Scientist: The starting design is an antibody Fv against a nuclear pore complex subunit from Flavobacteriales.

Target: MQKLFIQGSKITPEISGDPESGQIQIIGRSIPENATGFYKPLLDWINSYKKEPNSKTQLSFHLDYLNSISQKIIYDILEQMVEVNSKSELIVLWKYDEDDEEILDEGKVFKSRFDLDFQLVEVPDN

Starting Fv: VH: EVQLVQSGAEVKKPGDSLKISCKGSGYTFTKFDTGWVRQKPGKGLEWMGIIYPRYNVIRYSPSSLGQVSISVDKSISTAYLQWSSLKASDTAMYYCARDLSDNPYAPVPNVYDYWGQGTLVTVSS VL: QSVLTQPPSVSAAPGQKVTISCSGSNSNPGRIYFSWYQQLPETAPKLLIYENNKRPSGIPDRFSGSKSGTSATLGITGLQTGDEADYYCGTIHLYRTKMVFGTGTKVTVL

Structure prediction before any mutation:
Amino acid sequence: MQKLFIQGSKITPEISGDPESGQIQIIGRSIPENATGFYKPLLDWINSYKKEPNSKTQLSFHLDYLNSISQKIIYDILEQMVEVNSKSELIVLWKYDEDDEEILDEGKVFKSRFDLDFQLVEVPDN
Amino acid sequence: EVQLVQSGAEVKKPGDSLKISCKGSGYTFTKFDTGWVRQKPGKGLEWMGIIYPRYNVIRYSPSSLGQVSISVDKSISTAYLQWSSLKASDTAMYYCARDLSDNPYAPVPNVYDYWGQGTLVTVSS
Amino acid sequence: QSVLTQPPSVSAAPGQKVTISCSGSNSNPGRIYFSWYQQLPETAPKLLIYENNKRPSGIPDRFSGSKSGTSATLGITGLQTGDEADYYCGTIHLYRTKMVFGTGTKVTVL
């Protein structure tokens, strides 16, 4: 299974996935003009990964903005990751910058929705 | 010719409200982010926040969040910075500035290639 | 809170070179980009350098920038009296909207 890398931009996050380490990262700003098209490679990759996941998986989000369509796609990602959690260890990190109450509140909503090891992680402002 | 023209100097008292403006011309205003930068007397530059009008995205610095409001009127290509209750510590020069790139897929934001002339706000009792 | 430290002042005679450092403590140097701004007396800042070492159109090549890890340097060669100004570095994280300015450096032409 291949590594995933999608270069980020002003409106789309950087995405990486490494099946050998179990690290999946989504970093940046999510306001894609075509959310379905942008996220399809990640969703396809997760659909393959979840069949034989690493013994330990870490899914991390570090977003400074996301739109409502991106919120819906994150729900879809997390639903697929429930299957990973049924097969092996999964930790979800929701990282937010210091004093970013909007991103923190988004993370609290996702945490309350899923029975996952979902950690809210404050990142120092440097 | 790209220009950002700001509203004139203001002299206010603590507790006053204020809304200052930044009008962009010579470019498609909604394709670019507009940032706000303050400079207190004798001090350096301090980033306050940014608005991307195309997506209605607003981000604030920690010191500006809850203290000031950034907004835009797209129909007149104008960004605003607004206080509901000014403090003496709000005395500063306020600049608006345009982000370099109109490409939504550019990797690097917050590079300011054009600046307004500044709006001096003086808050004294 | 991020701090970008610059020397408070530097000075040199006309025609000489000055360098200005900008030092941060950021933990992720691979996703940090530096920009540099010139502020002439009583004027708005002007962009000199972006993406560590790129010059916008109209900036002469005697202005140069470089990055090493979490630090950056602005170089000014052929110093002119018109270069007497305050200089600020700025950092951004790649794909992030937040930025931080440095403490500023006053350049004096002797």
């Amino acid at each position: 299974m291949q590594k995933l890398f999608i270069q980020g931009s002003k409106i789309t996050p950087e995405i990486s996935g490494d099946p050998e380490s179990g690290q999946i990262q989504i970093i940046g700003r999510s306001i894609p003009e075509n959310a379905t098209g942008f996220y399809k490679p990640l969703l396809d990759w997760i659909n393959s990964y979840k069949k034989e996941p690493n013994s330990k998986t870490q899914l991390s989000f570090h977003l400074d903005y996301l739109n409502s369509i991106s919120q819906k796609i994150i729900y879809d990602i997390l639903e697929q990751m429930v299957e990973v959690n049924s097969k092996s260890e999964l930790i979800v990190l929701w990282k937010y910058d210091e004093d970013d109450e909007e991103i923190l509140d988004e993370g609290k909503v996702f945490k309350s929705r899923f029975d996952l090891d979902f950690q809210l992680v404050e990142v120092p402002d440097n | 010719e790209v220009q950002l023209v700001q509203s004139g100097a203001e002299v206010k008292k603590p507790g006053d409200s204020l809304k200052i403006s930044c009008k962009g011309s010579g470019y498609t205003f909604t394709k670019f982010d507009t940032g706000w930068v303050r400079q207190k007397p004798g001090k350096g530059l301090e980033w306050m926040g940014i608005i991307y009008p195309r997506y209605n995205v607003i981000r604030y610095s920690p010191s500006s969040l809850g203290q000031v409001s950034i907004s835009v009127d797209k129909s007149i290509s104008t960004a605003y910075l607004q206080w509901s209750s000014l403090k003496a510590s709000d005395t500063a020069m306020y600049y608006c500035a345009r982000d370099l790139s109109d490409n939504p897929y550019a990797p690097v934001p917050n590079v300011y290639d054009y600046w307004g002339q500044g709006t001096l706000v003086t808050v004294s009792s | 809170q991020s701090v970008l430290t610059q020397p408070p002042s530097v000075s040199a005679a006309p025609g000489q070179k000055v360098t200005i450092s900008c030092s941060g403590s950021n933990s992720n140097p691979g996703r940090i980009y530096f920009s540099w701004y010139q502020q002439l007396p009583e004027t708005a800042p002007k962009l000199l350098i972006y993406e560590n070492n790129k010059r916008p159109s109209g900036i002469p090549d005697r202005f140069s920038g470089s990055k090493s890890g979490t630090s950056a340097t602005l170089g000014i060669t052929g110093l002119q009296t018109g270069d007497e100004a305050d200089y600020y570095c700025g950092t951004i994280h790649l794909y992030r909207t937040k930025m931080v300015f440095g403490t500023g450096t006053k350049v004096t032409v002797l």

How does it sit?

Colleague: All structures and binding outcomes here are computed, not measured. Numbering is sequential along each chain; H: marks heavy, L: light, and unprefixed residues are the target's. The heavy chain grips a target loop, with H:D33 and H:D99 pairing with K10, and H:P104 and H:Y105 resting against I11. Nearby, H:R54 pairs with E33, while on the light side L:R31 pairs with E14 and L:R96 with D97.

Scientist: What does H:D33G+H:Y55Q+H:Y105V+L:Y95L do?

Colleague: It is predicted to diminish binding sharply. It removes an acid from K10 and three tyrosines that covered I11, I31, S9 and E14. No reliable pose emerges, so the blame can't be divided. The start remains our template, the best design so far.

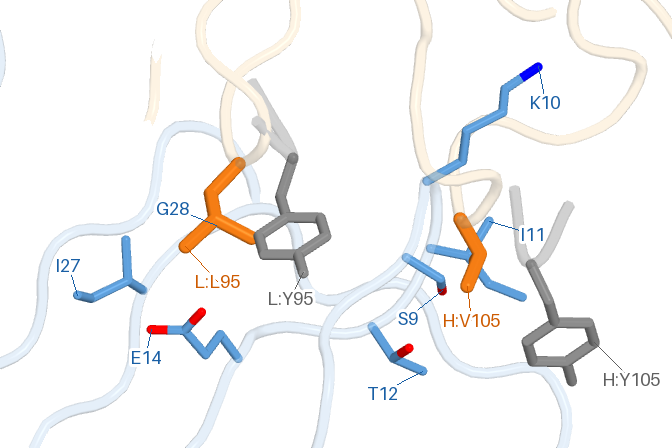
L:Y95L and H:Y105V overlaid on the template pose near S9, I11 and E14, with old side chains gray, new ones orange and target residues blue. The close-ups each come from a single predicted structure, whose polar contacts are dashed; only those that persist from model to model count as bonds in the text.

Scientist: And H:Y52W+H:P109E?

Colleague: This too is predicted to diminish binding greatly. H:Y52 only grazes K10 and R29, and H:P109 has no steady contact. Tryptophan may crowd the site, but without a dependable pose that is conjecture.

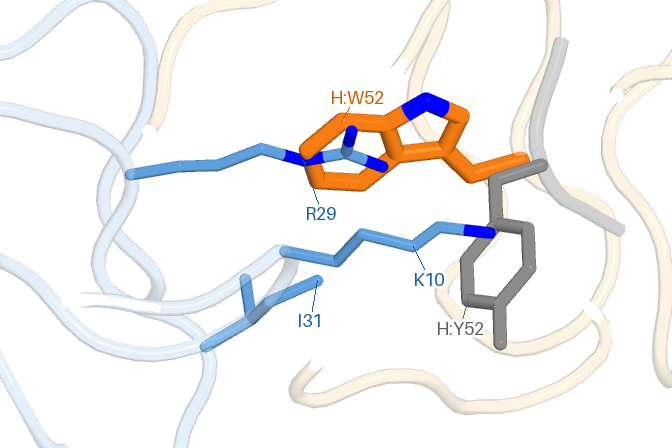
H:Y52W overlaid on the template pose beside K10, R29 and I31.

Scientist: How about H:Y105R+L:R96L?

Colleague: The pair is predicted to diminish binding. Leucine can reproduce neither L:R96's salt bridge to D97 nor its hydrogen bond to H62, and arginine brings charge where a ring lay against I11. Either could matter; the placement is uncertain.

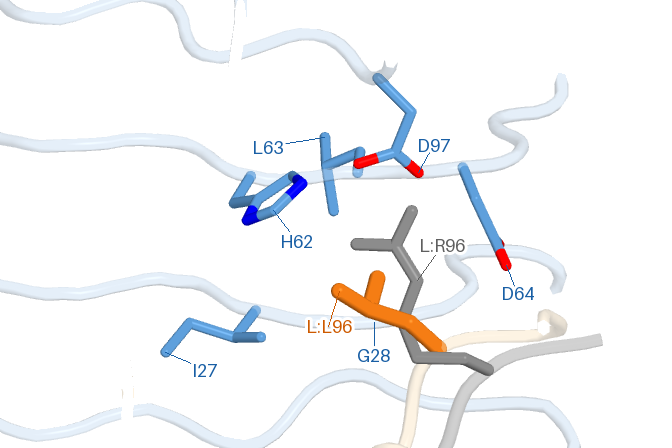
L:R96L near H62, D64 and D97.

Scientist: What happens with H:R54F+H:R59V+H:D99Q+H:P107Y?

Colleague: Predicted binding diminishes steeply, with no settled pose. The candidate neutralizes the partners of E33, D100, E102 and K10 at once, so lost charge pairing is a plausible cause.

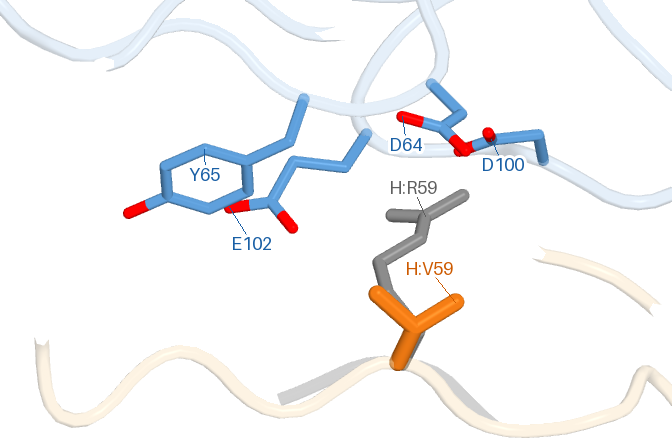
H:R59V near D64, Y65, D100 and E102.

Scientist: Take H:V57T+H:Y105F+L:Y95M+L:R96S.

Colleague: These are predicted to diminish binding severely, leaving the pose unresolved. Threonine adds polarity where valine touches Y65, both tyrosines lose their hydroxyls, one its ring too, and serine cannot form the salt bridge to D97.

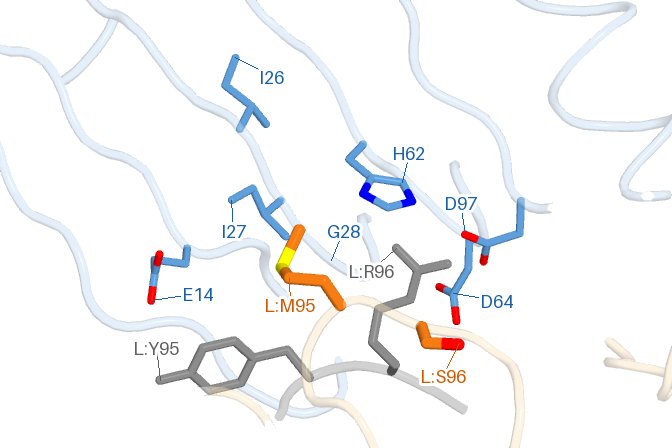
L:Y95M and L:R96S overlaid on the template pose near E14, H62 and D97.

Scientist: What about H:S101T+H:A106S+L:R31Y+L:T97S?

Colleague: The set is predicted to diminish binding. Both heavy positions keep their backbone hydrogen bonds to K10. However, L:Y31 gives up the E14 salt bridge and just brushes N126, while L:S97 trades its bonds to D64 for one to R29. L:Y95 also shifts from G8, S9 and E14 toward I27. That suggests the cost lies on the light side.

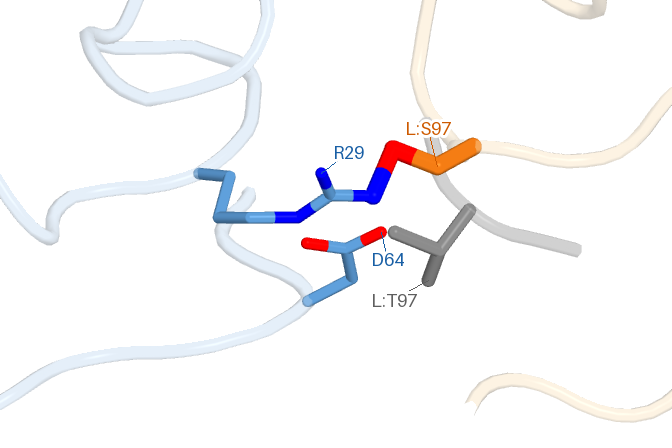
L:T97S beside R29 and D64.

Scientist: And H:L100I+H:D113A+L:R31Y+L:T97S?

Colleague: Again the mutations are predicted to diminish binding, this time without a trustworthy pose. Neither heavy position had a steady contact. The recurring light pair adds suspicion that the links to E14 or D64 matter, though neither mutation is isolated.

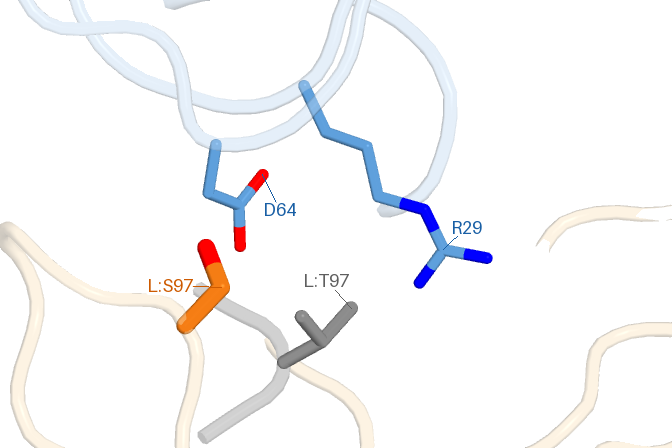
L:T97S overlaid on the template pose beside R29 and D64.

Scientist: Where does H:P104V+L:N26L land?

Colleague: Below the template: it is predicted to diminish binding. Valine still touches I11 and bonds to K10's backbone, but swaps a backbone bond with I11 for one with S9. L:L26 still meets N126, and contacts with Q7 and G8 appear elsewhere. The contacts don't explain the decline; proline's rigidity may help shape the loop.

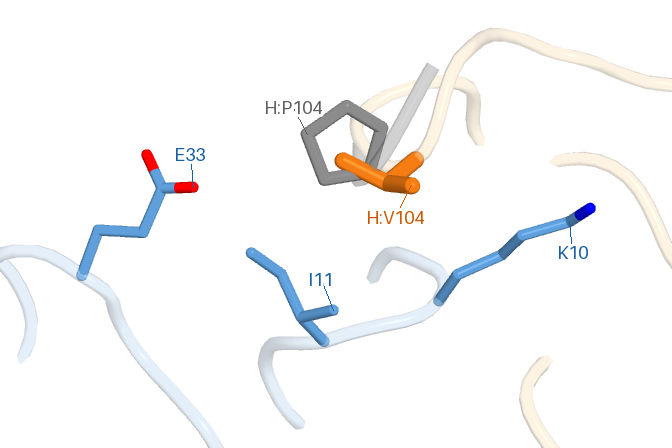
H:P104V near K10, I11 and E33.

Scientist: How does H:Y52H+H:D99G fare?

Colleague: It is predicted to diminish binding heavily. Glycine deletes a salt bridge to K10, and histidine puts a smaller, more polar ring near that lysine. I suspect the missing acid, but there is no firm pose to inspect.

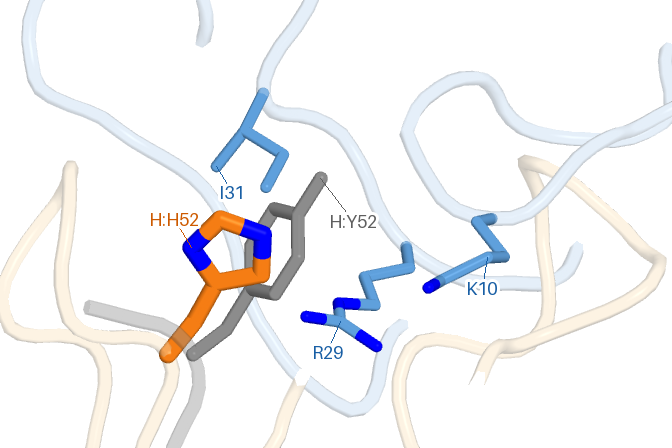
H:Y52H overlaid on the template pose beside K10, R29 and I31.

Scientist: Consider H:R54Y+H:D99N+H:Y105E+H:A106G.

Colleague: Predicted binding diminishes drastically, and the placement is unclear. The charges facing E33 and K10 disappear, glutamate is a poor match for greasy I11, and glycine may loosen the backbone that bonds to K10.

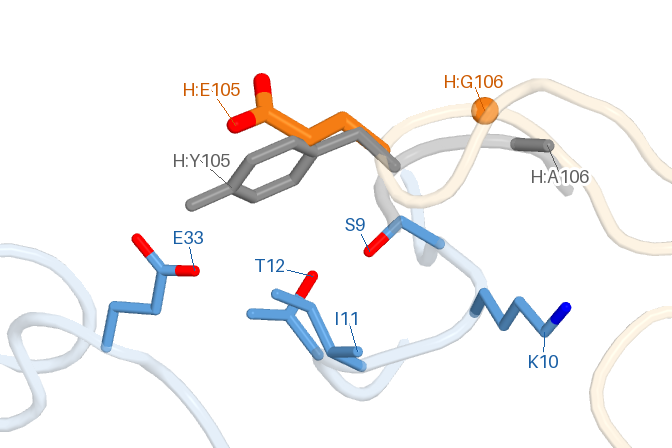
H:Y105E and H:A106G near S9, K10, I11 and E33.

Scientist: What of H:D33L+L:Y95F?

Colleague: Those two are predicted to diminish binding substantially, with no convincing pose. Leucine cannot balance K10's charge, and phenylalanine drops a hydroxyl near E14. Both candidates lacking H:D33 also alter L:Y95, so their effects stay entangled.

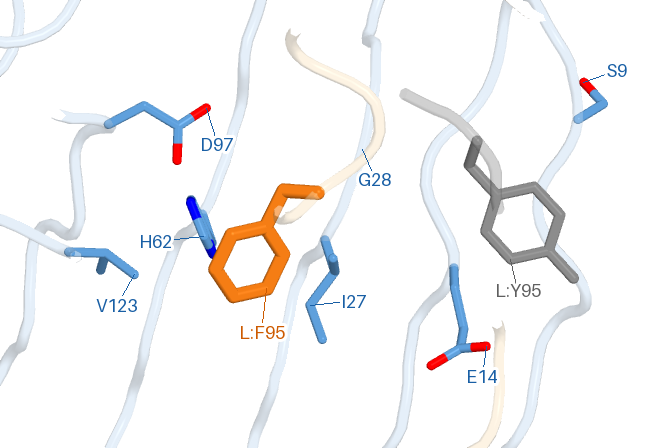
L:Y95F overlaid on the template pose near S9, E14 and I27.

Scientist: And H:A106E+L:S27H+L:R31H+L:T97D?

Colleague: The combination is predicted to diminish binding by a wide margin, so the template is still unchanged. Aspartate may repel D64, which threonine hydrogen-bonded, and mostly neutral histidine is a poor substitute for arginine opposite E14. Lacking a secure pose, both explanations are tentative.

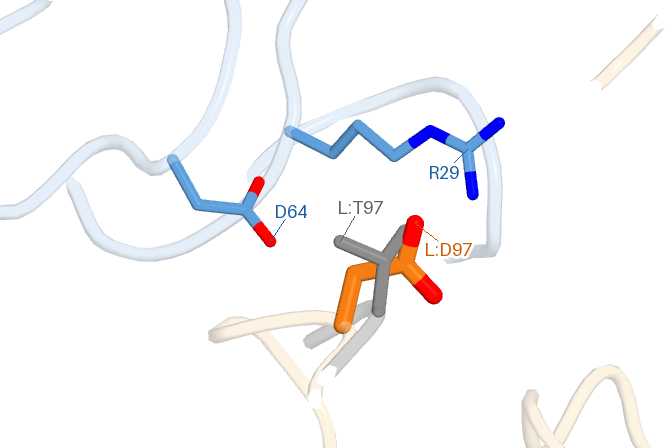
L:T97D overlaid on the template pose beside R29 and D64.

Scientist: What comes of H:T34M+H:Y52F?

Colleague: This candidate is predicted to boost binding and becomes the template. Position H:34 has no steady contact before or after. H:F52 grazes K10 and I31, where tyrosine grazed K10 and R29, and L:Y95 loses touch with S9. The contacts offer little explanation. A less polar ring may suit I31, or methionine may support the fold.

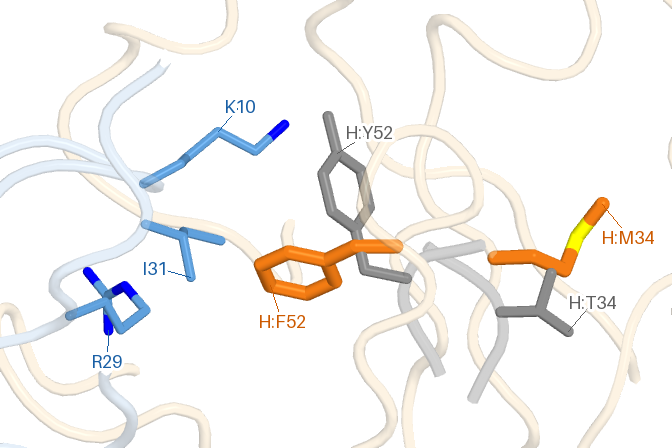
H:Y52F and H:T34M with target K10, R29 and I31.

Scientist: On that template, what does H:Y55Q+H:D99E+H:P107R+H:P109T do?

Colleague: It is predicted to boost binding further, and all four mutations carry forward. H:E99 preserves the K10 salt bridge with a longer reach. H:Q55 stays against I11 and I31 but loses tyrosine's bond to E33. H:R107 meets Q7, where proline only skimmed nearby residues, and H:T109 touches K10, as proline does in the template. H:F52 settles onto K10, though H:S101 loses its bond there. No single mutation can take the credit. Since H:Y55Q also appears in the first candidate, it is evidently acceptable in some settings.

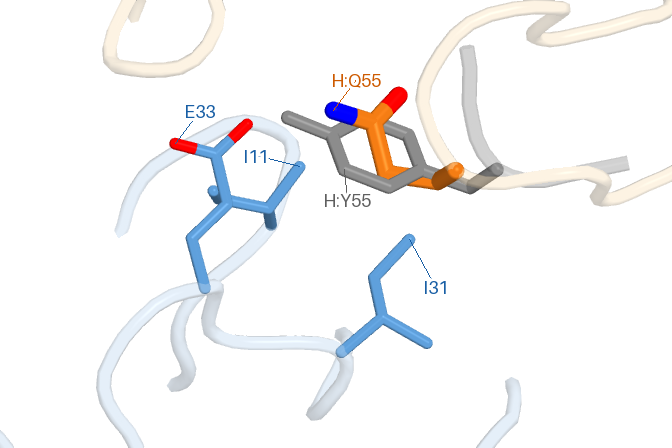
H:Y55Q beside I11, I31 and E33.

Scientist: Which design is best overall?

Colleague: That one, carrying H:T34M+H:Y52F+H:Y55Q+H:D99E+H:P107R+H:P109T. It is predicted to boost binding greatly over the start, with moderate confidence in the modelled interface.

Final Fv: VH: EVQLVQSGAEVKKPGDSLKISCKGSGYTFTKFDMGWVRQKPGKGLEWMGIIFPRQNVIRYSPSSLGQVSISVDKSISTAYLQWSSLKASDTAMYYCARELSDNPYARVTNVYDYWGQGTLVTVSS VL: QSVLTQPPSVSAAPGQKVTISCSGSNSNPGRIYFSWYQQLPETAPKLLIYENNKRPSGIPDRFSGSKSGTSATLGITGLQTGDEADYYCGTIHLYRTKMVFGTGTKVTVL

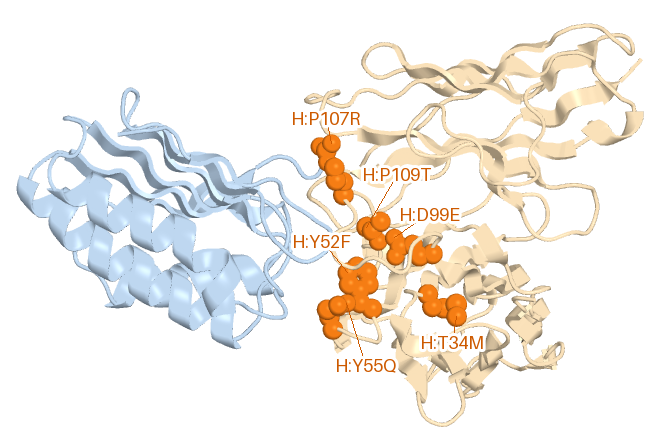
The final complex, with the target pale blue, the binder pale orange and side chains that differ from the start as orange spheres.

Scientist: So what does this target want?

Colleague: The predictions favor surrounding K10 with acids at H:33 and H:99, phenylalanine at H:52 and a backbone bond from H:A106. They favor uncharged packing against I11, I31 and Y65, supplied by H:P104, H:Y105, H:Q55 and H:V57. The target's acids suit arginines: H:R54 for E33, H:R59 for D64 and L:R96 for D97. L:Y95 and L:T97 add hydroxyls for E14 and D64.

They disfavor neutralizing those salt bridges, putting charge against I11 or an acid beside D64, and using tryptophan or histidine at H:52. Every candidate combines mutations, so each individual preference remains an inference.